# Mutating an antibody Fv against a PLAT domain-containing protein

The target, a PLAT domain-containing protein from metagenomes: MKQEFIRGSRKRFETTITDLSGNAQNPDAGTCFVRLEKGGIYNPDSTPWHLCSAVGGTGEFGADIWLQNSLTLGDWVARFKWEIAGVPDYDSFEFVLKRKDQPWVNRGGPRL

The starting Fv, numbered sequentially along each chain: VH: EVQLQQSGPELVKPGASVKMSCKASGYTFTSYPMHWVKQKPGQGLEWIGYIYPGYGVIKYNEKFKGKATLTSDKSSSTAYMELSSLTSEDSAVYYCARLTGDHYWGQGTLVTVSA VL: DIVMTQSPATLSVTPGDRVSLSCRASQSLNNKNHWYRQKSHESPRLLIKYGKTRDSGIPSRFSGSGSGSDFTLSINSVEPEDVGVYYCQNSDELPLTFGSGTKLEIK

Backbone model:
């Protein structure tokens, strides 16, 4: 099941970076980035690349991204990239961007 | 062959601004961050920040926010750094460098701030 | 910011000597340490990357060791052209930081 995120809020996007043996390790400094892509491909709706920072223990990297209300609702991919010893590597996960519910909209809108 | 060719020396007055260039050749400019490093005469190396042209990311050392402004021109494969409100503390050699994958350094741009 | 502490500040040697330059980081870098040599009036030159890997074109007399927070650059047999200042560098987190340098001189 895809994660659901609410537009108009700030959300932490994070990944765990590991070596080939599955041990956590940090990427080369300043090389970890995340971009949100509508439909899982780069397009004008995609966010800029955001630099990731350490958000926990070794290998835990992420960025807090403001999900602006101008973003298109629906299916998105968070795409991570980083380098270890100059070698690029990648991760991604899918999510659904939803509208922040309002009481009257959530109860069927104009019935008021 | 990879080369980072920097603009020539600058002699400037306090309070002015200076903009220097770093032209990259021999690799895909947009695929790597371009770093900038300061070295005062007879002193060590200090990281200013980087610009990642392909991703539109700029990151500054907090120490240099408001002092340095990094830009780039993808069509000419050239990175720029502007230093503002110059003082004698800004007199230094400024290097551009590629510091991921293979490492390459420009020859440095000497900035001298003199009344 | 990660502080890189180098020792000694100056090292005076005779050609043919084996020398070791020390670098300590204020926190673990794992293997994300680089070593540079800067000759007078030149740009820094990468010698050792990721703690132990020689850069292309670097003579085999240079070697790096250590990990975590303690790193050593060794020169097996110093040559006159090795005169210069040696810097270690943090590449584990931003800001990138450098040690204050070790000046290598010939007696």
């Amino acid at each position: 099941m895809k994660q659901e995120f609410i537009r108009g809020s700030r959300k932490r996007f994070e990944t765990t970076i590991t070596d080939l043996s599955g041990n956590a390790q940090n990427p080369d400094a300043g090389t970890c980035f995340v971009r949100l892509e509508k439909g899982g491909i780069y397009n004008p709706d995609s966010t800029p690349w955001h630099l990731c920072s350490a958000v926990g223990g070794t290998g835990e990297f992420g960025a807090d991204i403001w999900l602006q209300n101008s973003l298109t609702l629906g299916d998105w991919v968070a795409r991570f990239k980083w380098e270890i010893a100059g070698v690029p590597d990648y991760d991604s996960f899918e999510f659904v961007l939803k509208r922040k519910d309002q009481p009257w909209v959530n109860r069927g809108g104009p019935r008021l | 062959e990879v080369q980072l060719q920097q603009s020539g020396p600058e002699l400037v007055k306090p309070g002015a601004s200076v903009k220097m260039s770093c032209k990259a050749s021999g690799y895909t400019f947009t695929s790597y961050p371009m770093h900038w490093v300061k070295q005062k005469p007879g002193q060590g190396l200090e990281w200013i920040g980087y610009i990642y042209p392909g991703y539109g990311v700029i990151k500054y050392n907090e120490k240099f926010k408001g002092k340095a402004t990094l830009t780039s021109d993808k069509s000419s494969s050239t990175a720029y750094m502007e230093l503002s409100s110059l003082t004698s503390e800004d007199s230094a050699v400024y290097y551009c460098a590629r510091l991921t994958g293979d490492h390459y350094w420009g020859q440095g741009t000497l900035v001298t701030v003199s009344a | 910011d990660i502080v890189m502490t180098q020792s000694p500040a100056t090292l005076s040697v005779t050609p043919g000597d084996r020398v070791s330059l020390s670098c300590r980081a204020s926190q673990s870098l794992n293997n994300k340490n680089h070593w540079y040599r800067q000759k007078s009036h030149e740009s820094p030159r990468l010698l050792i990357k990721y703690g132990k890997t020689r850069d292309s074109g670097i003579p085999s007399r240079f070697s790096g060791s250590g990990s975590g927070s303690d790193f050593t650059l060794s020169i097996n047999s110093v040559e006159p052209e090795d005169v210069g200042v040696y810097y270690c560098q943090n590449s584990d987190e931003l800001p990138l930081t450098f040690g204050s340098g070790t000046k290598l001189e010939i007696k």

All structures and changes in binding described here are computed predictions, not measurements.

## Variant 1

What does heavy Y52W + Y55P do to affinity for the target?

Prediction: It lowers it. In the starting CDR-H2, heavy Y52 rests against target F33, and heavy Y55 against target W49 and K81. The variant cannot be placed reliably on the target. Tryptophan may crowd the site, while proline removes an aromatic ring and constrains the loop, but their effects cannot be separated.

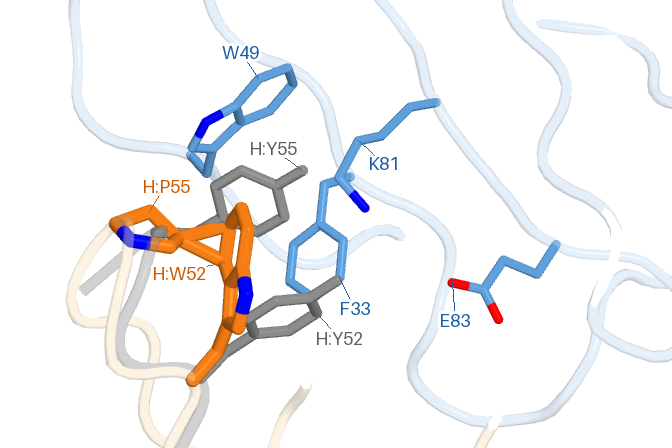
Heavy Y52W + Y55P overlaid on the earlier pose near target F33, W49, K81 and E83, with old side chains gray, new ones orange and target residues blue. Dashes in these pictures mark polar contacts in a single prediction; the discussion ignores those that don't recur across predictions.

## Variant 2

What is light K32V + S91Y likely to do to binding?

Prediction: Likely diminish it. Light K32, in CDR-L1, hydrogen-bonds to the backbone of target N26 and lies along P27 and D28. Light S91, in CDR-L3, shares a backbone hydrogen bond with target A29. No dependable binding mode emerges after the change. Valine lacks lysine's reach and charge, and tyrosine may be too bulky here.

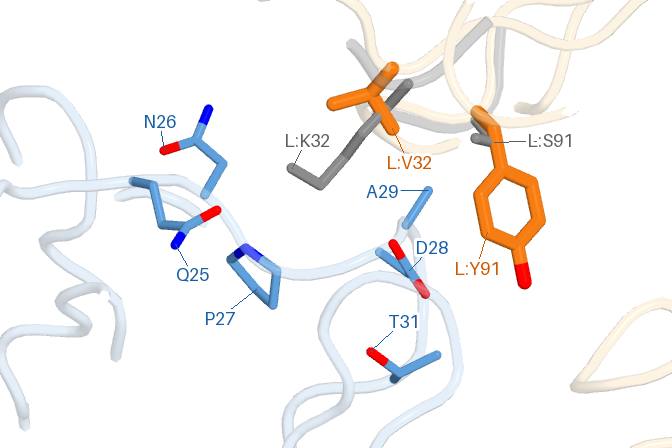
Light K32V + S91Y superimposed on the earlier pose, beside target N26, P27, D28 and A29.

## Variant 3

Does binding rise after light L94I?

Prediction: No, it falls. Light L94, in CDR-L3, sits against target A29 and G30, and with isoleucine the model does not settle on a pose. The two side chains are equal in size and both hydrophobic, which suggests that this tight target loop is sensitive to shape.

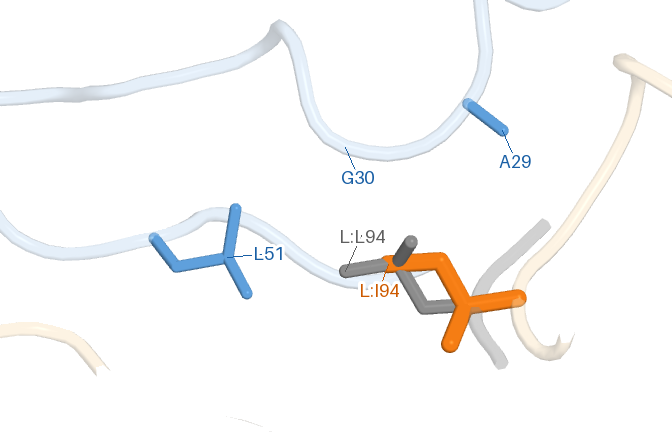
Light L94I beside target A29, G30 and L51.

## Variant 4

How does light D92N rate as a modification?

Prediction: Beneficial, most likely, and this variant becomes the current lead. Aspartate and asparagine at this CDR-L3 position both hydrogen-bond to target N26, so the contacts do not explain the gain. Possibly it helps to keep the same shape while shedding a negative charge near a loop that carries target D28.

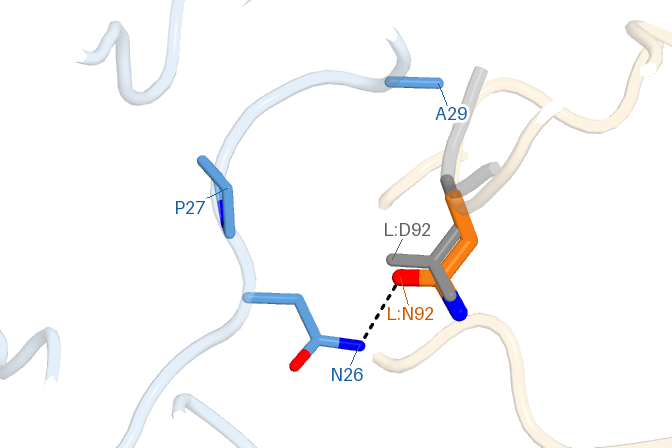
Light D92N with target N26, P27 and A29.

## Variant 5

Is heavy S31E + Y55F + light N92S a gain, a loss or a wash?

Prediction: A large loss. In the current lead, heavy S31 in CDR-H1 has no stable contact, heavy Y55 touches target F33 and W49, and light N92 bonds to target N26. The variant's position on the target is uncertain. Serine may be too short to keep that bond, though no single mutation can be blamed.

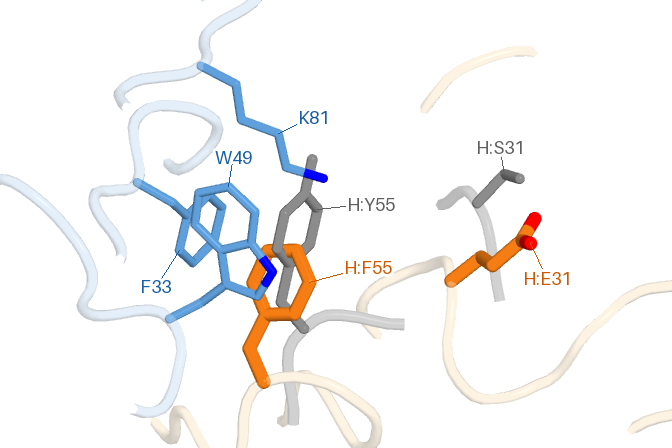
Heavy Y55F + S31E, shown with target F33, W49 and K81.

## Variant 6

How does light Y50P + S91A affect affinity?

Prediction: It lowers it sharply. Light Y50, in CDR-L2, hydrogen-bonds to target D28 and leans on D28 and A85, while light S91 bonds to target A29. No convincing complex is found for the variant. Alanine could keep a backbone bond, whereas proline offers neither tyrosine's ring nor its hydroxyl, making Y50P the likelier, though unproven, cause.

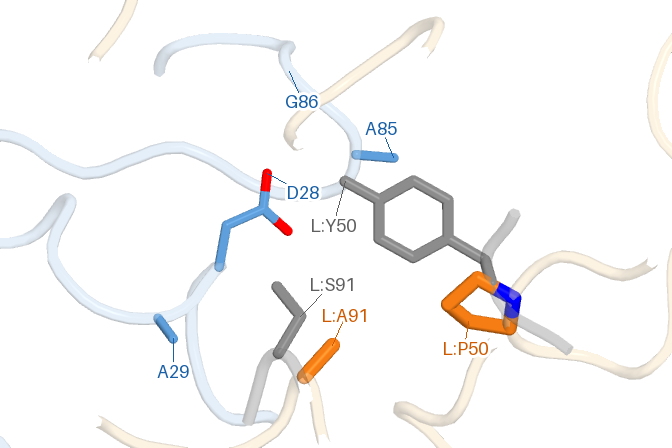
Light Y50P + S91A near target D28, A29, A85 and G86.

## Variant 7

What is the likely effect of heavy V57F on binding?

Prediction: It likely enhances it, and the mutation joins the current lead. Valine at this CDR-H2 position touches only target F33. Phenylalanine keeps that contact and reaches target L51, plausibly covering more of the hydrophobic patch. Elsewhere, light K32 trades packing against target D28 for N26, and light Y50 gains a hydrogen bond to the target A85 backbone.

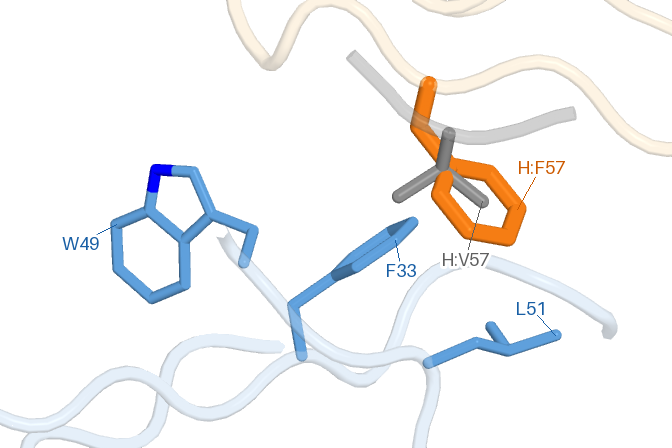
Heavy V57F with target F33, W49 and L51.

## Variant 8

Does light Y50R make binding rise?

Prediction: No, it falls steeply. Light Y50 both packs against and hydrogen-bonds to target D28 and A85, and arginine yields no trustworthy pose. A positive charge looks like a natural partner for D28, but a flexible side chain apparently cannot replace a flat ring with a well-placed hydroxyl.

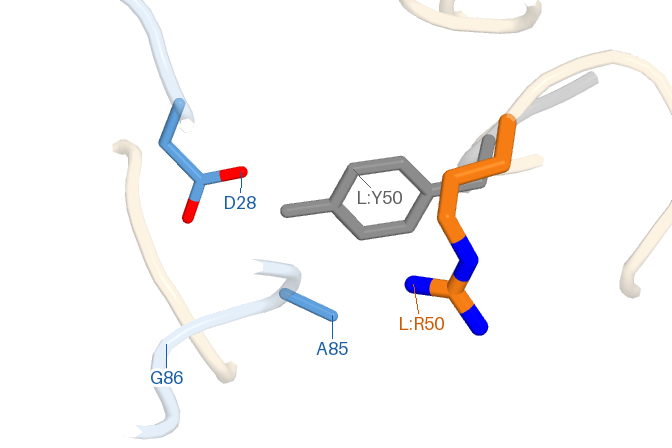
Light Y50R near target D28, A85 and G86.

## Variant 9

How should light L94Y be rated?

Prediction: Very harmful, most likely. Leucine fits against target A29 and G30, whereas the tyrosine variant has no clear placement. These small target residues bring the backbone close to the binder, probably leaving little room for an aromatic ring. Together with L94I, this points to a narrow shape requirement.

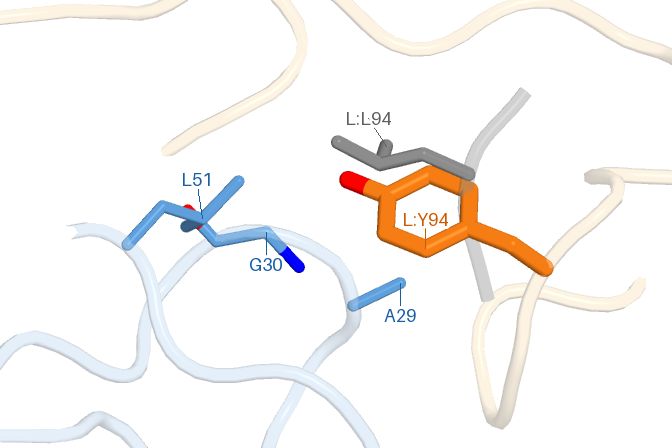
Light L94Y alongside target A29, G30 and L51.

## Variant 10

Gain, loss or wash for light N92H?

Prediction: A large loss. Light N92 hydrogen-bonds to target N26, and with histidine the arrangement of the complex is in doubt. Histidine can also form hydrogen bonds, but its larger ring places the polar atoms differently. Removing the original negative charge seems insufficient without asparagine's geometry.

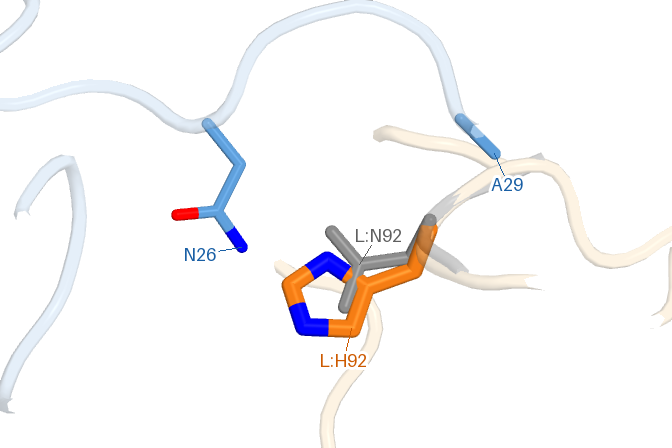
Light N92H overlaid on the earlier pose, next to target N26 and A29.

## Variant 11

What happens to affinity with heavy Y32F + Y52H + F57N?

Prediction: It drops greatly. Heavy Y32, in CDR-H1, makes no lasting contact, but heavy Y52 and F57 both press on target F33, and F57 also on L51. The variant finds no reliable fit. Smaller, more polar residues probably suit this hydrophobic patch poorly, although no mutation is isolated here.

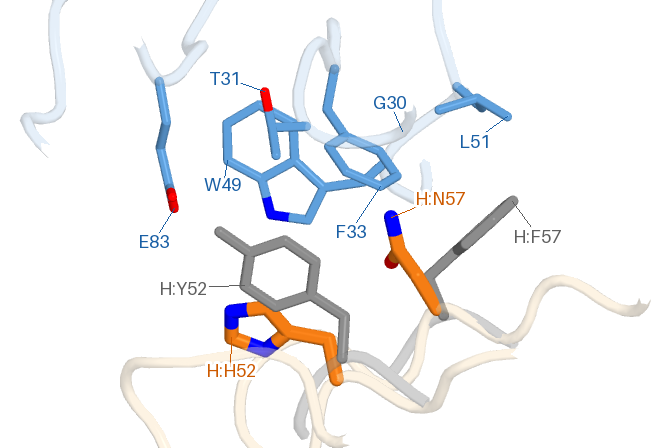
Heavy Y52H + F57N laid over the earlier pose, with target residues including F33, W49 and L51.

## Variant 12

What is light L94Q likely to do to binding?

Prediction: Likely diminish it severely. Leucine's contact with target A29 and G30 gives way to an unresolved pose. Glutamine puts a polar amide where a hydrocarbon tip sat. With isoleucine and tyrosine also faring worse, the site appears to need both leucine's shape and its nonpolar character.

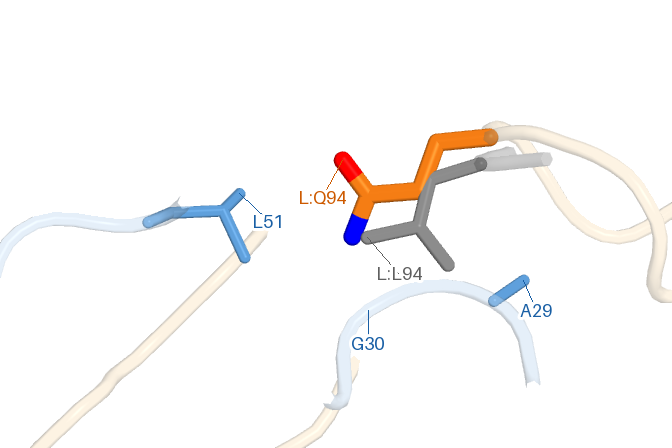
Light L94Q superimposed on the earlier pose, near target A29, G30 and L51.

## Variant 13

Will binding rise after heavy G54E?

Prediction: Yes, it rises, and this variant is now the current lead. Glycine at this CDR-H2 position has no consistent contact with the target. Glutamate forms a salt bridge with target K81, and pairing with that charge at the edge of the aromatic patch is a plausible source of the gain.

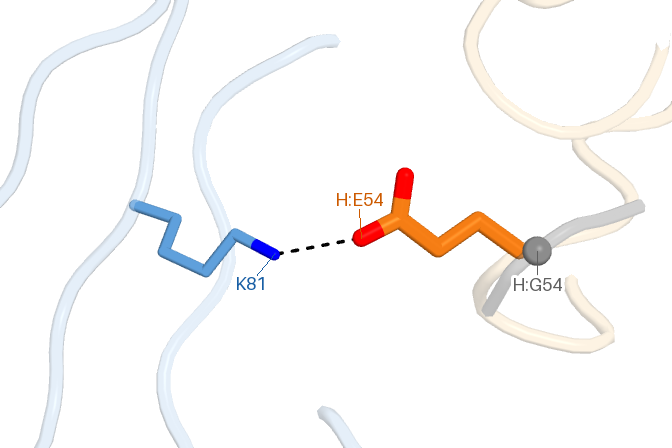
Heavy G54E with target K81.

## Variant 14

How does heavy S31E + Y55F + G101Y rate?

Prediction: Beneficial, most likely, so all three mutations enter the current lead. Heavy S31 only grazes target E83, and E31 holds no contact. Heavy F55 keeps tyrosine's packing on target F33 and W49 and adds K81. In CDR-H3, heavy G101 merely brushes target D28, A85 and G86, whereas Y101 settles against A85. Light K32 also regains its packing on target D28.

The added packing may explain the gain, but credit cannot be assigned. S31E + Y55F also appears in variant 5, which casts suspicion on light N92S there, although the designs differ in other ways.

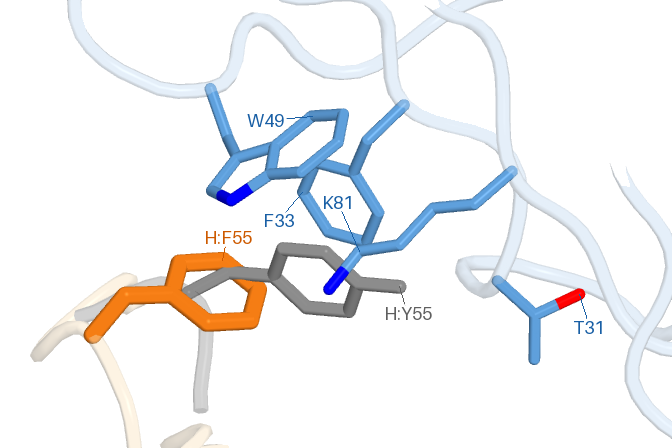
Heavy Y55F with target T31, F33, W49 and K81.

## Variant 15

Is light N30G + S91N a gain, loss or wash?

Prediction: A gain, and both mutations are kept in the current lead. Light N30, in CDR-L1, makes only faint contact with target N26 and T58, and glycine has no steady partner. Light N91 retains serine's backbone hydrogen bond with target A29. These contacts do not account for the improvement, and either mutation could be responsible.

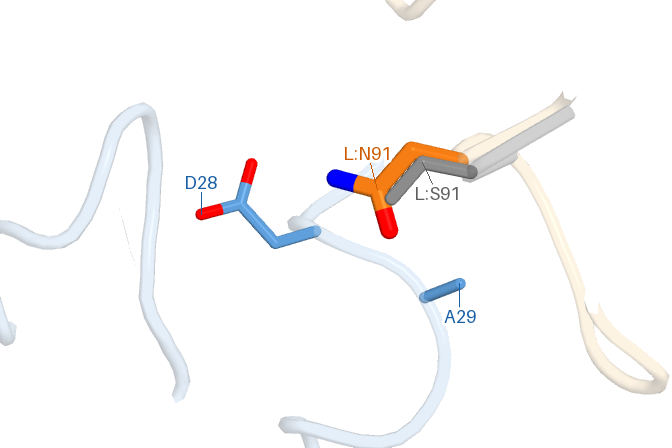
Light S91N beside target D28 and A29.

## Variant 16

What does light G51A do to affinity?

Prediction: It leaves it about unchanged, and the current lead stands. Neither glycine nor alanine at this CDR-L2 position engages the target, so the added methyl probably has little to act on. Heavy K59 loses its contact with target L51, without evident cost.

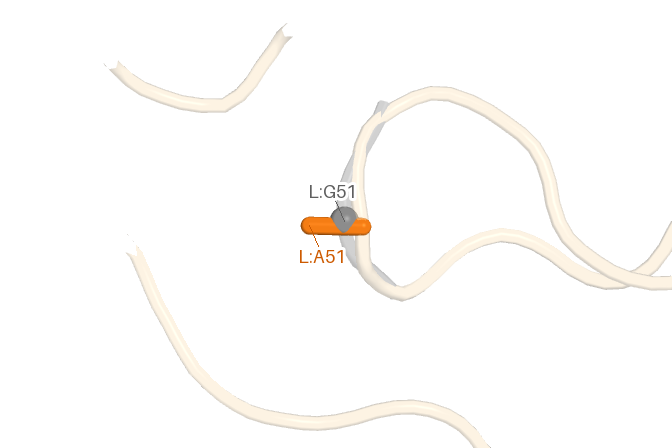
Light G51A, with no target residue close enough to be drawn.

## What does this target want from a binder?

The best design overall is variant 15, which carries heavy S31E + G54E + Y55F + V57F + G101Y and light N30G + S91N + D92N. Its interface is modelled with confidence, and it is predicted to bind far better than the starting Fv.

Its sequence: VH: EVQLQQSGPELVKPGASVKMSCKASGYTFTEYPMHWVKQKPGQGLEWIGYIYPEFGFIKYNEKFKGKATLTSDKSSSTAYMELSSLTSEDSAVYYCARLTYDHYWGQGTLVTVSA VL: DIVMTQSPATLSVTPGDRVSLSCRASQSLGNKNHWYRQKSHESPRLLIKYGKTRDSGIPSRFSGSGSGSDFTLSINSVEPEDVGVYYCQNNNELPLTFGSGTKLEIK

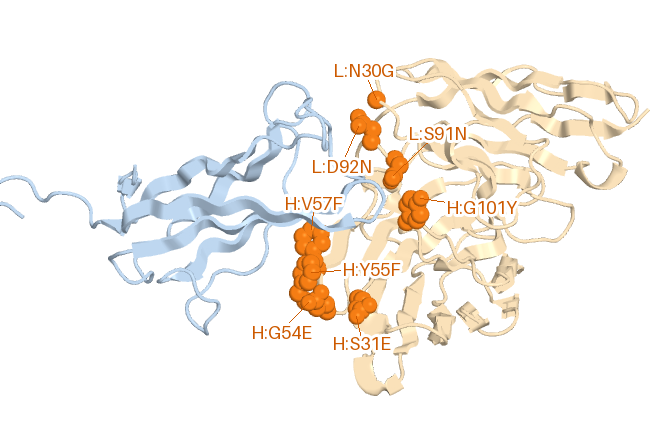
The final complex, with the target pale blue, the binder pale orange and side chains that differ from the start as orange spheres.

On the heavy chain, the predictions favor aromatic rings over the target's hydrophobic patch. Heavy Y52, F55 and F57 surround target F33, with F55 extending to W49 and K81, and F57 joining heavy K59 against L51. Heavy Y50 hydrogen-bonds to the target G30 backbone, and heavy Y101 covers target A85. Glutamate is favored at heavy 54, although its salt bridge to target K81 is not among the final model's contacts.

On the light chain, they favor a precise fit to the target loop from N26 to G30. Light K32 bonds to the N26 backbone and, in the final model, forms a salt bridge with D28. Light Y50 supplies a ring and a hydroxyl for D28. Light N91 holds A29 through its backbone, light N92 offers a compact neutral amide to N26, and light L94 fits against A29 and G30.

The predictions argue against arginine at light 50, histidine or aspartate at light 92, and isoleucine, tyrosine or glutamine at light 94. Less certainly, since these appear only in combinations, they discourage proline at heavy 55 or light 50, replacing heavy Y52 or light K32, tyrosine at light 91, serine at light 92 and asparagine at heavy 57.